Side-chain replacements in an antibody Fv against a YdcF family protein

Our target was a YdcF family protein from Opitutaceae, or possibly one domain of it: MSLPAAEIVYRYLAPRSPLPGEPCDAIIGFGHFDLRIARHCGHLWQAGAAPRLIFTGGVGAGSADLGQPEATAFAATLRAEFPLIPTEALLIEPDSTNTGENVRFTLERARAAGWALDRVVLVATPFRQRRVMRTWQAQGPVGSIALASPPPSDFDQDIARFAEKQENLVAQLPGEIDRLISYANHGWITSETVPAEVLTAAHELRR

The site combined a histidine-bearing helix, nearby proline-rich loops and part of a second helix. All structures and binding effects here were model predictions, and experiments might tell a different story.

We began with this Fv: VH: DVQLKQSGPGLVQPSQSLSITCTVSGFSLTKFNIHWVRQSPGKGLEWLGVIQTNGNTYYNAAFISRLTISKDNSKSQVFFKMNSLQANDTGIYYCGRGGAGLPATYWGQGTSVTVSS VL: DIQMTQTTSSLSASLGDRVTISCRASQDIDFYLNWYQQKPDGTVKLLIYYARELESGVPSRFSGSGSGTDYSLTISNLEQEDIATYFCQQSDSSSPTFGGGTKLEIK

Computed backbone of the complex, before any changes:
Amino acid sequence: MSLPAAEIVYRYLAPRSPLPGEPCDAIIGFGHFDLRIARHCGHLWQAGAAPRLIFTGGVGAGSADLGQPEATAFAATLRAEFPLIPTEALLIEPDSTNTGENVRFTLERARAAGWALDRVVLVATPFRQRRVMRTWQAQGPVGSIALASPPPSDFDQDIARFAEKQENLVAQLPGEIDRLISYANHGWITSETVPAEVLTAAHELRR
Amino acid sequence: DVQLKQSGPGLVQPSQSLSITCTVSGFSLTKFNIHWVRQSPGKGLEWLGVIQTNGNTYYNAAFISRLTISKDNSKSQVFFKMNSLQANDTGIYYCGRGGAGLPATYWGQGTSVTVSS
Amino acid sequence: DIQMTQTTSSLSASLGDRVTISCRASQDIDFYLNWYQQKPDGTVKLLIYYARELESGVPSRFSGSGSGTDYSLTISNLEQEDIATYFCQQSDSSSPTFGGGTKLEIK
Repeated sequence: MSLPAAEIVYRYLAPRSPLPGEPCDAIIGFGHFDLRIARHCGHLWQAGAAPRLIFTGGVGAGSADLGQPEATAFAATLRAEFPLIPTEALLIEPDSTNTGENVRFTLERARAAGWALDRVVLVATPFRQRRVMRTWQAQGPVGSIALASPPPSDFDQDIARFAEKQENLVAQLPGEIDRLISYANHGWITSETVPAEVLTAAHELRR
Repeated sequence: DVQLKQSGPGLVQPSQSLSITCTVSGFSLTKFNIHWVRQSPGKGLEWLGVIQTNGNTYYNAAFISRLTISKDNSKSQVFFKMNSLQANDTGIYYCGRGGAGLPATYWGQGTSVTVSS
Repeated sequence: DIQMTQTTSSLSASLGDRVTISCRASQDIDFYLNWYQQKPDGTVKLLIYYARELESGVPSRFSGSGSGTDYSLTISNLEQEDIATYFCQQSDSSSPTFGGGTKLEIK
């Protein structure tokens, strides 16, 4: 297995948009065991990226050690570290179990609260950021604009963070590329042409 | 075209107050927080405080007893007032709009302040 | 407060040189590290945010690196206009703090 190949795939999976010149409507944190998502959403709020936050995510196999739904753990982290964010600025969607449900259940909660989602900042753990973007494009509000803002990171640090949770990041990278292709074939996410270099790197990672 | 232009007197006598007006253009004070930072020979760059979009203020604990930040959204102006200046308050005072750079991605030109008798 | 240390207060280099300026935080700041340039006339601009992301309009000869507590700014081909003081700054906490600065001069 080649670390250069793994980093090629990782960088493709973790896009980043420039921060918005005008505030977006909301910052949306997508559930994972990676609590940096919650902290980064707090930093984005402080930077003026949007006045409102939504955390989405239930209990998944990789997040069982959180002891609660991912979105609820994120909310606890945000309140502890960013106490100046108003309580009413945050919505919690704790029932979803996959990225498609994250998007659809978020839309339901935002609609019920009267929150616009015309421009949003989407925050996921870095290696899942691209699929979150494509899921939002397929299942989010028609014409909405989504900006990608994964927590700042580097590949080596993410490997270590995943290892601390007894997870193998490198082993998960080829499957994420596979999902970008197969989910688009099913219409669950928008399609894209994966660059040949990325496809080659993902193939090399399969042992 | 984000701009922050600062005005205010540059020379202050000890024990007097410093007032600086930061006039912004290219964005709305209802959408962005404004921070204040100073640069002094003895302490370098120090964050002083912030006024948030809703008018709430948050100050560095070292300055809270003598610092007031306020704004007029309709005039696109932020007002900085610091009381009881002493010689060690000499420095350059900046307003700034947050973003990727917090406290400031966009900086005012600075107001040079000298405290002397 | 998180203390930011730039141990080199002044640095001289020749045009065309590769220059590296270092910054250390008193605790892990998780890549929430900015670099600013202050020109001799006092004007300040953001160069790099999130430790490595180049702000719009900043020349590609500037780059950032590092993780944890140790970060660096690199200028890969020093130009006359790069005469300035460079500050690191952490935004991991709600109370931003700055390094003491590194003044860059041309030999």

I will number residues sequentially along each chain and label the antibody's VH or VL; those without a label belong to the target. At the outset, VL Phe31, VL Tyr32 and VL Tyr50 gathered around Pro152. Salt bridges joined VL Asp30 to Arg161, VL Glu53 to Arg16 and VH Lys31 to Glu22. Each mutant was built from, and compared with, the best design so far, which I will call the reference.

The first mutant was VH p.Gly99Val/p.Leu102Gly with VL p.Tyr32Thr. VH Gly99 had grazed Ala47, VH Leu102 had rested on Gln46, and VL Tyr32 had hydrogen-bonded to His40 while lying against His43 and Pro152. It scored far below the reference. The antibody could not be placed reliably, so no new contacts could be read and no single replacement blamed.

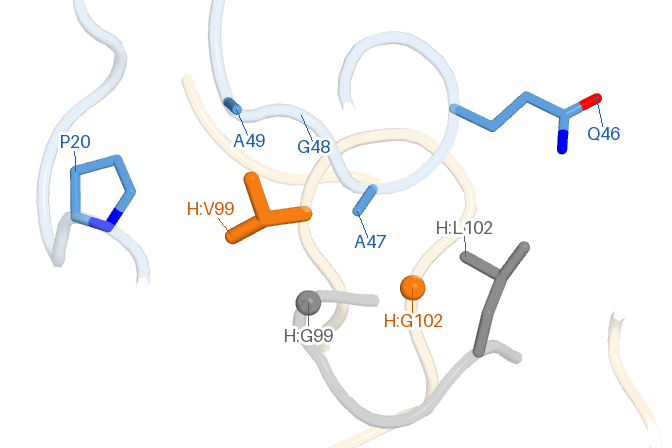
VH p.Gly99Val/p.Leu102Gly near Gln46 and Ala47, with old side chains in gray, new ones in orange and target residues in blue. Each close-up shows one of several predicted models, with close polar atoms joined by dashes; the text counts only contacts that most of the models share.

Next came VH p.Asn56Ile/p.Gly99His/p.Gly101Glu. Of the old residues, only VH Gly99 had kept even a light contact, with Ala47. The calculation favored this mutant, and it became the reference. VH His99 now lay against Leu19, VH Glu101 met His43, and VH Ile56 brushed Leu84. Elsewhere, VH Gln52 reached Trp45 and VL Tyr49 reached Leu19. Side chains in place of the glycines probably filled unused space, though the three replacements shared the credit.

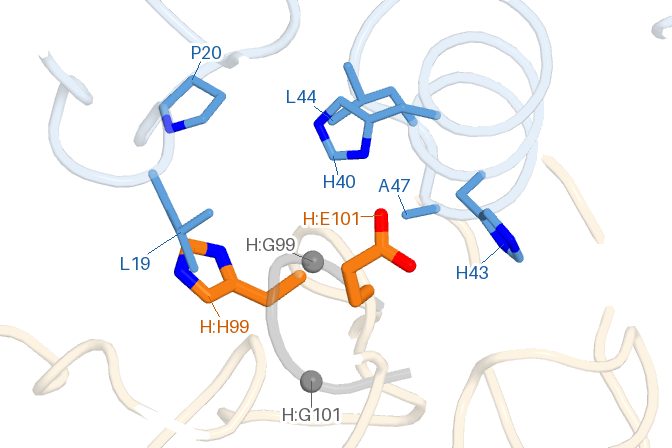
VH p.Gly99His/p.Gly101Glu beside Leu19, His43 and Ala47.

In VH p.Asn33Asp/p.Asn54His with VL p.Ser91Lys, two of the old residues had hydrogen bonds: VH Asn33 to the backbone of Gln46, and VL Ser91, through its own backbone, to His43. VH Asn54 had skimmed Trp45. The mutant scored about level with the reference, which stayed. All three new residues made only faint contacts, and VH Glu101 came off His43. The contacts did not explain why these losses cost so little.

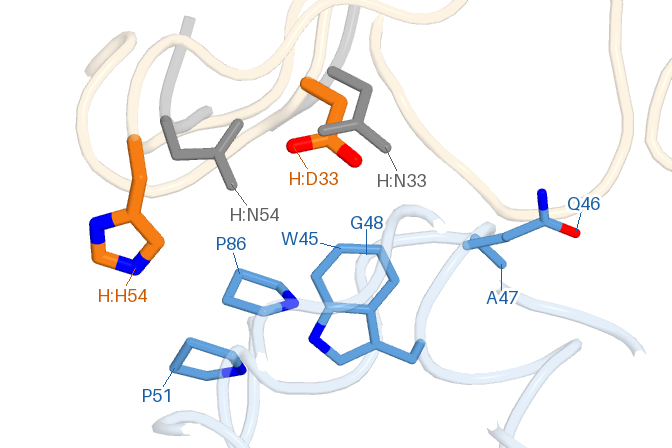
VH p.Asn33Asp/p.Asn54His with Trp45, Gln46 and Pro51.

Then we had VH p.Ala100Ser with VL p.Tyr49Leu/p.Ser91Val. VH Ala100 had lightly touched Leu19 and Ala47, VL Tyr49 had leaned on Leu19, and VL Ser91 had bonded to His43. This combination was strongly disfavored by the calculation. VL Leu49 made no lasting contact, VL Val91 only grazed His43, and VH Glu101 lost it. Loosening at Leu19 and His43 plausibly outweighed the gains, which included a salt bridge from VL Arg52 to Asp154.

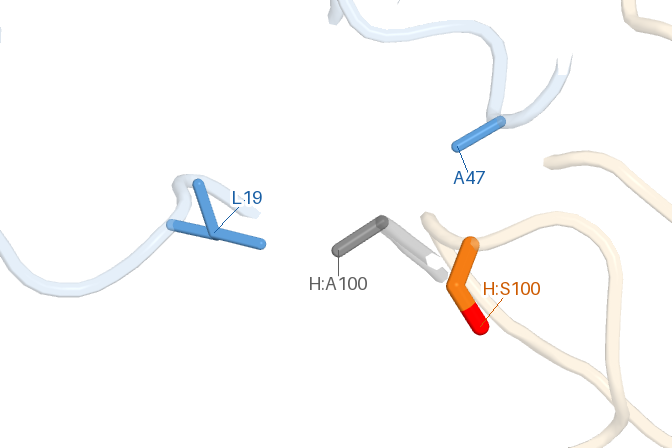
VH p.Ala100Ser alongside Leu19 and Ala47.

Another mutant joined VH p.Phe32Ile/p.Gln52Ser to VL p.Asp92Thr. VH Phe32 had covered Gly21, Glu22 and Pro23, VH Gln52 had sat against Trp45, and VL Asp92 had brushed His43. It was expected to be a weaker binder. VH Ile32 kept only Pro23 and VH Ser52 fell short of Trp45, while VL Thr92 still brushed His43. The smaller VH side chains likely covered too little surface.

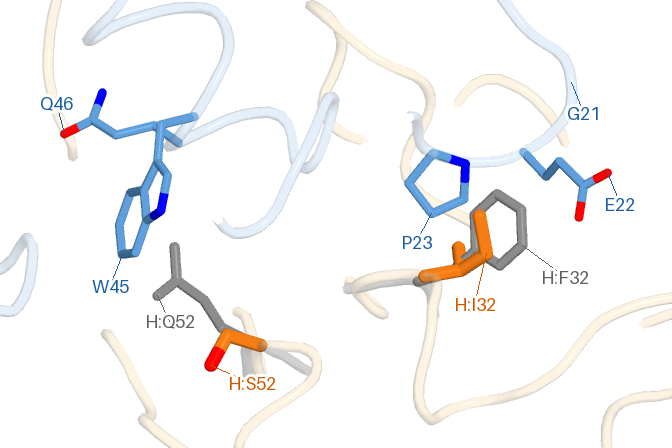
VH p.Phe32Ile/p.Gln52Ser with Gly21, Glu22, Pro23 and Trp45.

VL p.Tyr32Lys was tried alone, replacing the ring that lay against His43 and Pro152 and bonded to His40. It scored far below the reference, and no dependable binding position emerged. Here the loss belonged to one replacement. A flexible, positive lysine presumably could not stand in for a flat ring tipped with a hydroxyl.

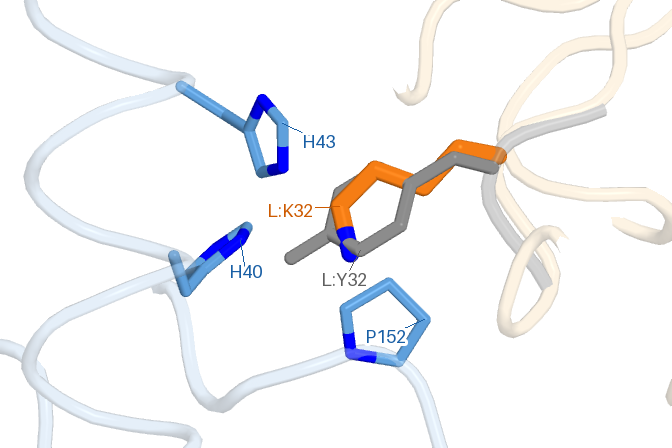
VL p.Tyr32Lys among His40, His43 and Pro152.

Consider now VH p.Tyr58His/p.Ala100Thr with VL p.Tyr50Arg. VH Tyr58 had rested on Leu84, VH Ala100 had skimmed Leu19 and Ala47, and VL Tyr50 had spanned Arg16, His40 and Pro152. The calculation disfavored it heavily. VH His58 kept Leu84 and VH Thr100 gained contacts, but VH His99 shifted from Leu19 toward Pro20, and VH Glu101 left His43. VL Arg50 bonded to Ser149 but lost Arg16, perhaps through repulsion between like charges. New contacts evidently did not guarantee a better design.

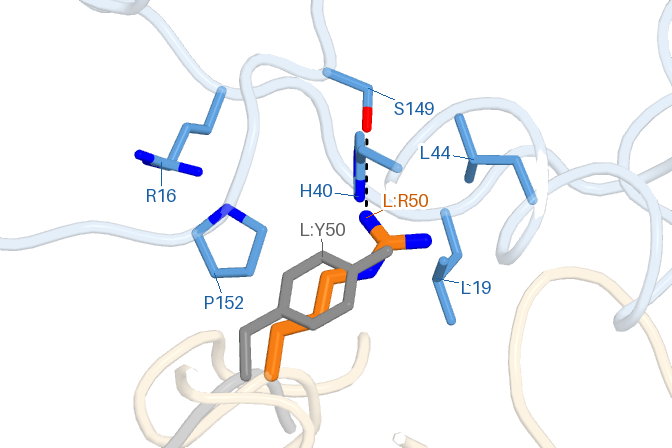
VL p.Tyr50Arg with Arg16, His40, Ser149 and Pro152.

VH p.His99Tyr with VL p.Tyr49Val/p.Ser91Tyr replaced two partners of Leu19, along with the serine bonded to His43. The result was expected to be a much weaker binder. VH Tyr99 touched Leu19 and Pro20, and VL Tyr91 preserved the backbone bond, but VL Val49 lost the target and VH Glu101 again lost His43. As with leucine earlier, a shorter side chain at VL position 49 may have left Leu19 poorly covered.

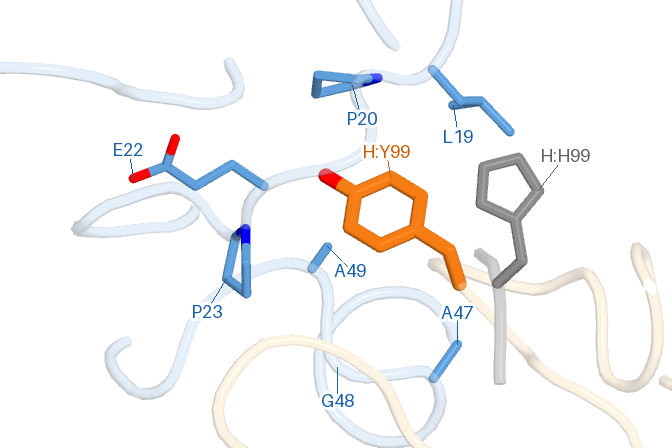
VH p.His99Tyr next to Leu19 and Pro20.

The following mutant carried VH p.Phe32Ser/p.Ile56Phe and VL p.Tyr32Lys. VH Phe32 had lain along Gly21 to Pro23, VH Ile56 had grazed Leu84, and VL Tyr32 had engaged His40, His43 and Pro152. It scored far below the reference and could not be positioned with confidence. The lysine had done as much alone, so we learned little about the VH replacements.

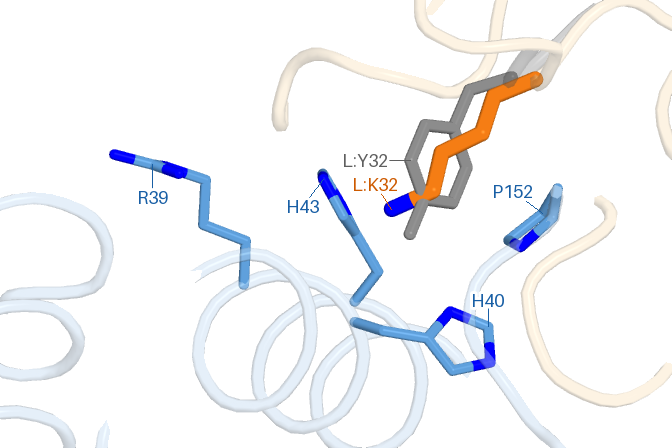
VL p.Tyr32Lys with Arg39, His40, His43 and Pro152.

We turn to VH p.Arg97Lys with VL p.Tyr32Ala/p.Arg52Phe. VH Arg97 had just reached Gly21, VL Arg52 had bonded to the backbone of Ser153, and VL Tyr32 had held its usual partners. This mutant was strongly disfavored by the calculation, and its placement was uncertain. Removal of the tyrosine was the likeliest cause, although alanine was not tested alone.

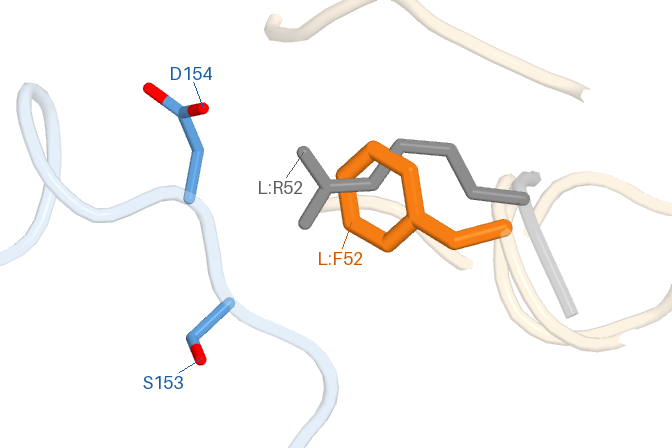
VL p.Arg52Phe beside Ser153 and Asp154.

The single replacement VH p.Gln52Phe changed the glutamine that sat against Trp45. It was expected to be a stronger binder and became the reference. VH Phe52 contacted both Trp45 and Gln46, while the salt bridge from VH Lys31 to Glu22 disappeared. A broad nonpolar ring probably suited the tryptophan's neighborhood better than glutamine, consistent with serine having lost that contact.

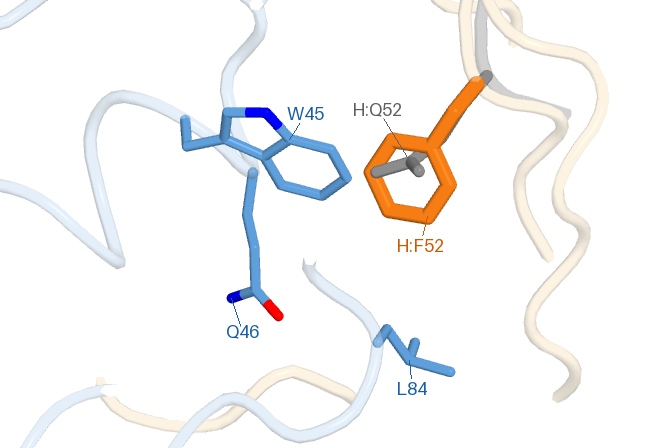
VH p.Gln52Phe near Trp45, Gln46 and Leu84.

VH p.Tyr58Ile then replaced the ring resting on Leu84. It scored about the same as the reference and was not kept. VH Ile58 met Gln46 instead, VH Asn33 moved its hydrogen bond from the Gln46 backbone to that of Gly48, and VL Ser91 lost its bond to His43. Gains and losses seemed to cancel.

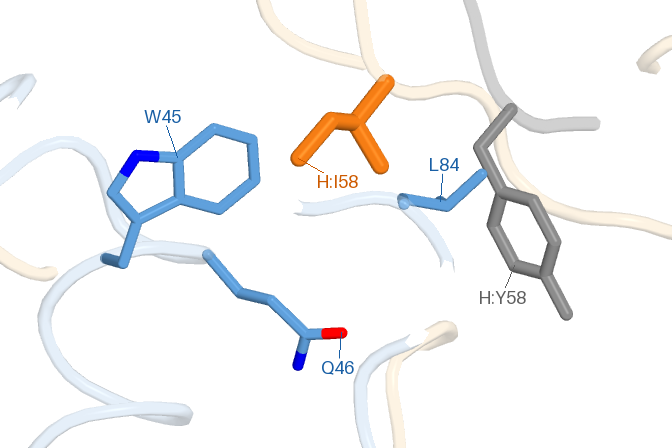
VH p.Tyr58Ile with Trp45, Gln46 and Leu84.

Another mutant combined VH p.Thr30Ser/p.Tyr58Asn with VL p.Arg52Ser. VH Thr30 had no stable partner, VH Tyr58 had leaned on Leu84, and VL Arg52 by then only skimmed Ser153 and Asp154. It scored above the reference and took its place. Neither serine held the target, but VH Asn58 kept Leu84 and VH Ile56 settled against it too. VH Glu101 gained a hydrogen bond to His43, and VL Tyr50 reached Leu19. Smaller side chains may have let their neighbors seat more closely, though no replacement was isolated.

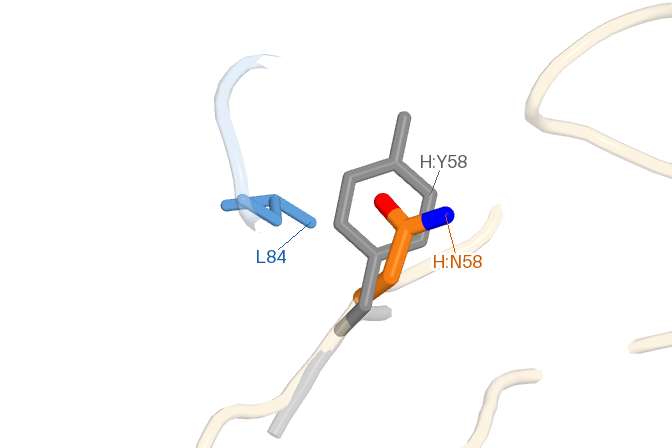
VH p.Tyr58Asn beside Leu84.

Now take VH p.Phe52Trp with VL p.Tyr32Ile/p.Tyr49Phe. VH Phe52 had covered Trp45 and Gln46, VL Tyr32 had held His40, His43 and Pro152, and VL Tyr49 had both touched Leu19 and bonded to its backbone. The mutant scored far below the reference, with no trustworthy arrangement on the target. That matched every other loss of VL Tyr32, leaving the other two replacements unjudged.

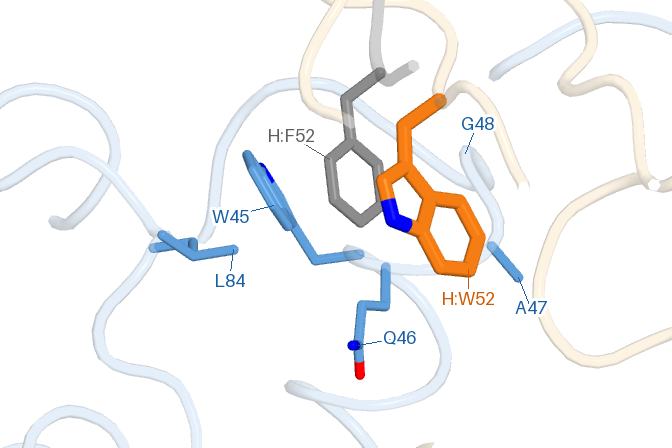
VH p.Phe52Trp near Trp45, Gln46 and Leu84.

The best design therefore carried VH p.Thr30Ser/p.Gln52Phe/p.Asn56Ile/p.Tyr58Asn/p.Gly99His/p.Gly101Glu and VL p.Arg52Ser. It scored far above the start, with a confidently predicted interface, and read: VH: DVQLKQSGPGLVQPSQSLSITCTVSGFSLSKFNIHWVRQSPGKGLEWLGVIFTNGITNYNAAFISRLTISKDNSKSQVFFKMNSLQANDTGIYYCGRGHAELPATYWGQGTSVTVSS VL: DIQMTQTTSSLSASLGDRVTISCRASQDIDFYLNWYQQKPDGTVKLLIYYASELESGVPSRFSGSGSGTDYSLTISNLEQEDIATYFCQQSDSSSPTFGGGTKLEIK

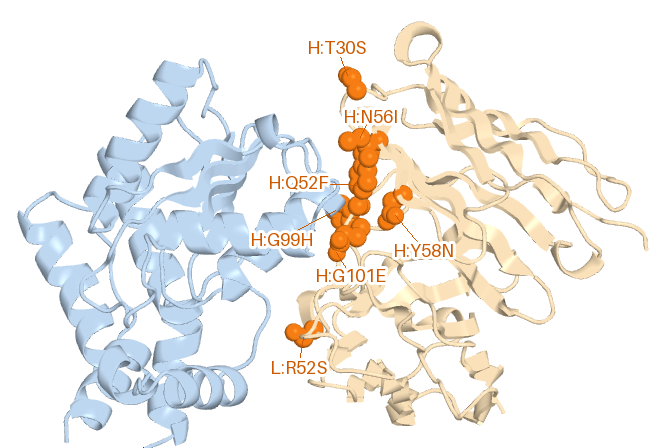
The final complex, with the target in pale blue, the antibody in pale orange and side chains differing from the start as orange spheres.

So what did this target want? The predictions most clearly favored tyrosine at VL position 32, bonded to His40 and lying against His43 and Pro152, and phenylalanine at VH position 52, over Trp45 and Gln46. On the weaker evidence of combined replacements, they favored VL Tyr49, VL Tyr50 and VH His99 around Leu19, the ring of VH Phe32 along Gly21 to Pro23, a hydrogen-bonding glutamate at VH position 101 facing His43, and nonpolar VH Ile56 at Leu84. VL Phe31 and the salt bridges from VL Asp30 and VL Glu53 remained, untested. VH position 58 needed no ring, and VL position 52 needed no arginine. The predictions argued against shrinking the central aromatic side chains, VL Tyr32 above all, and more tentatively against placing a positive charge beside Arg16.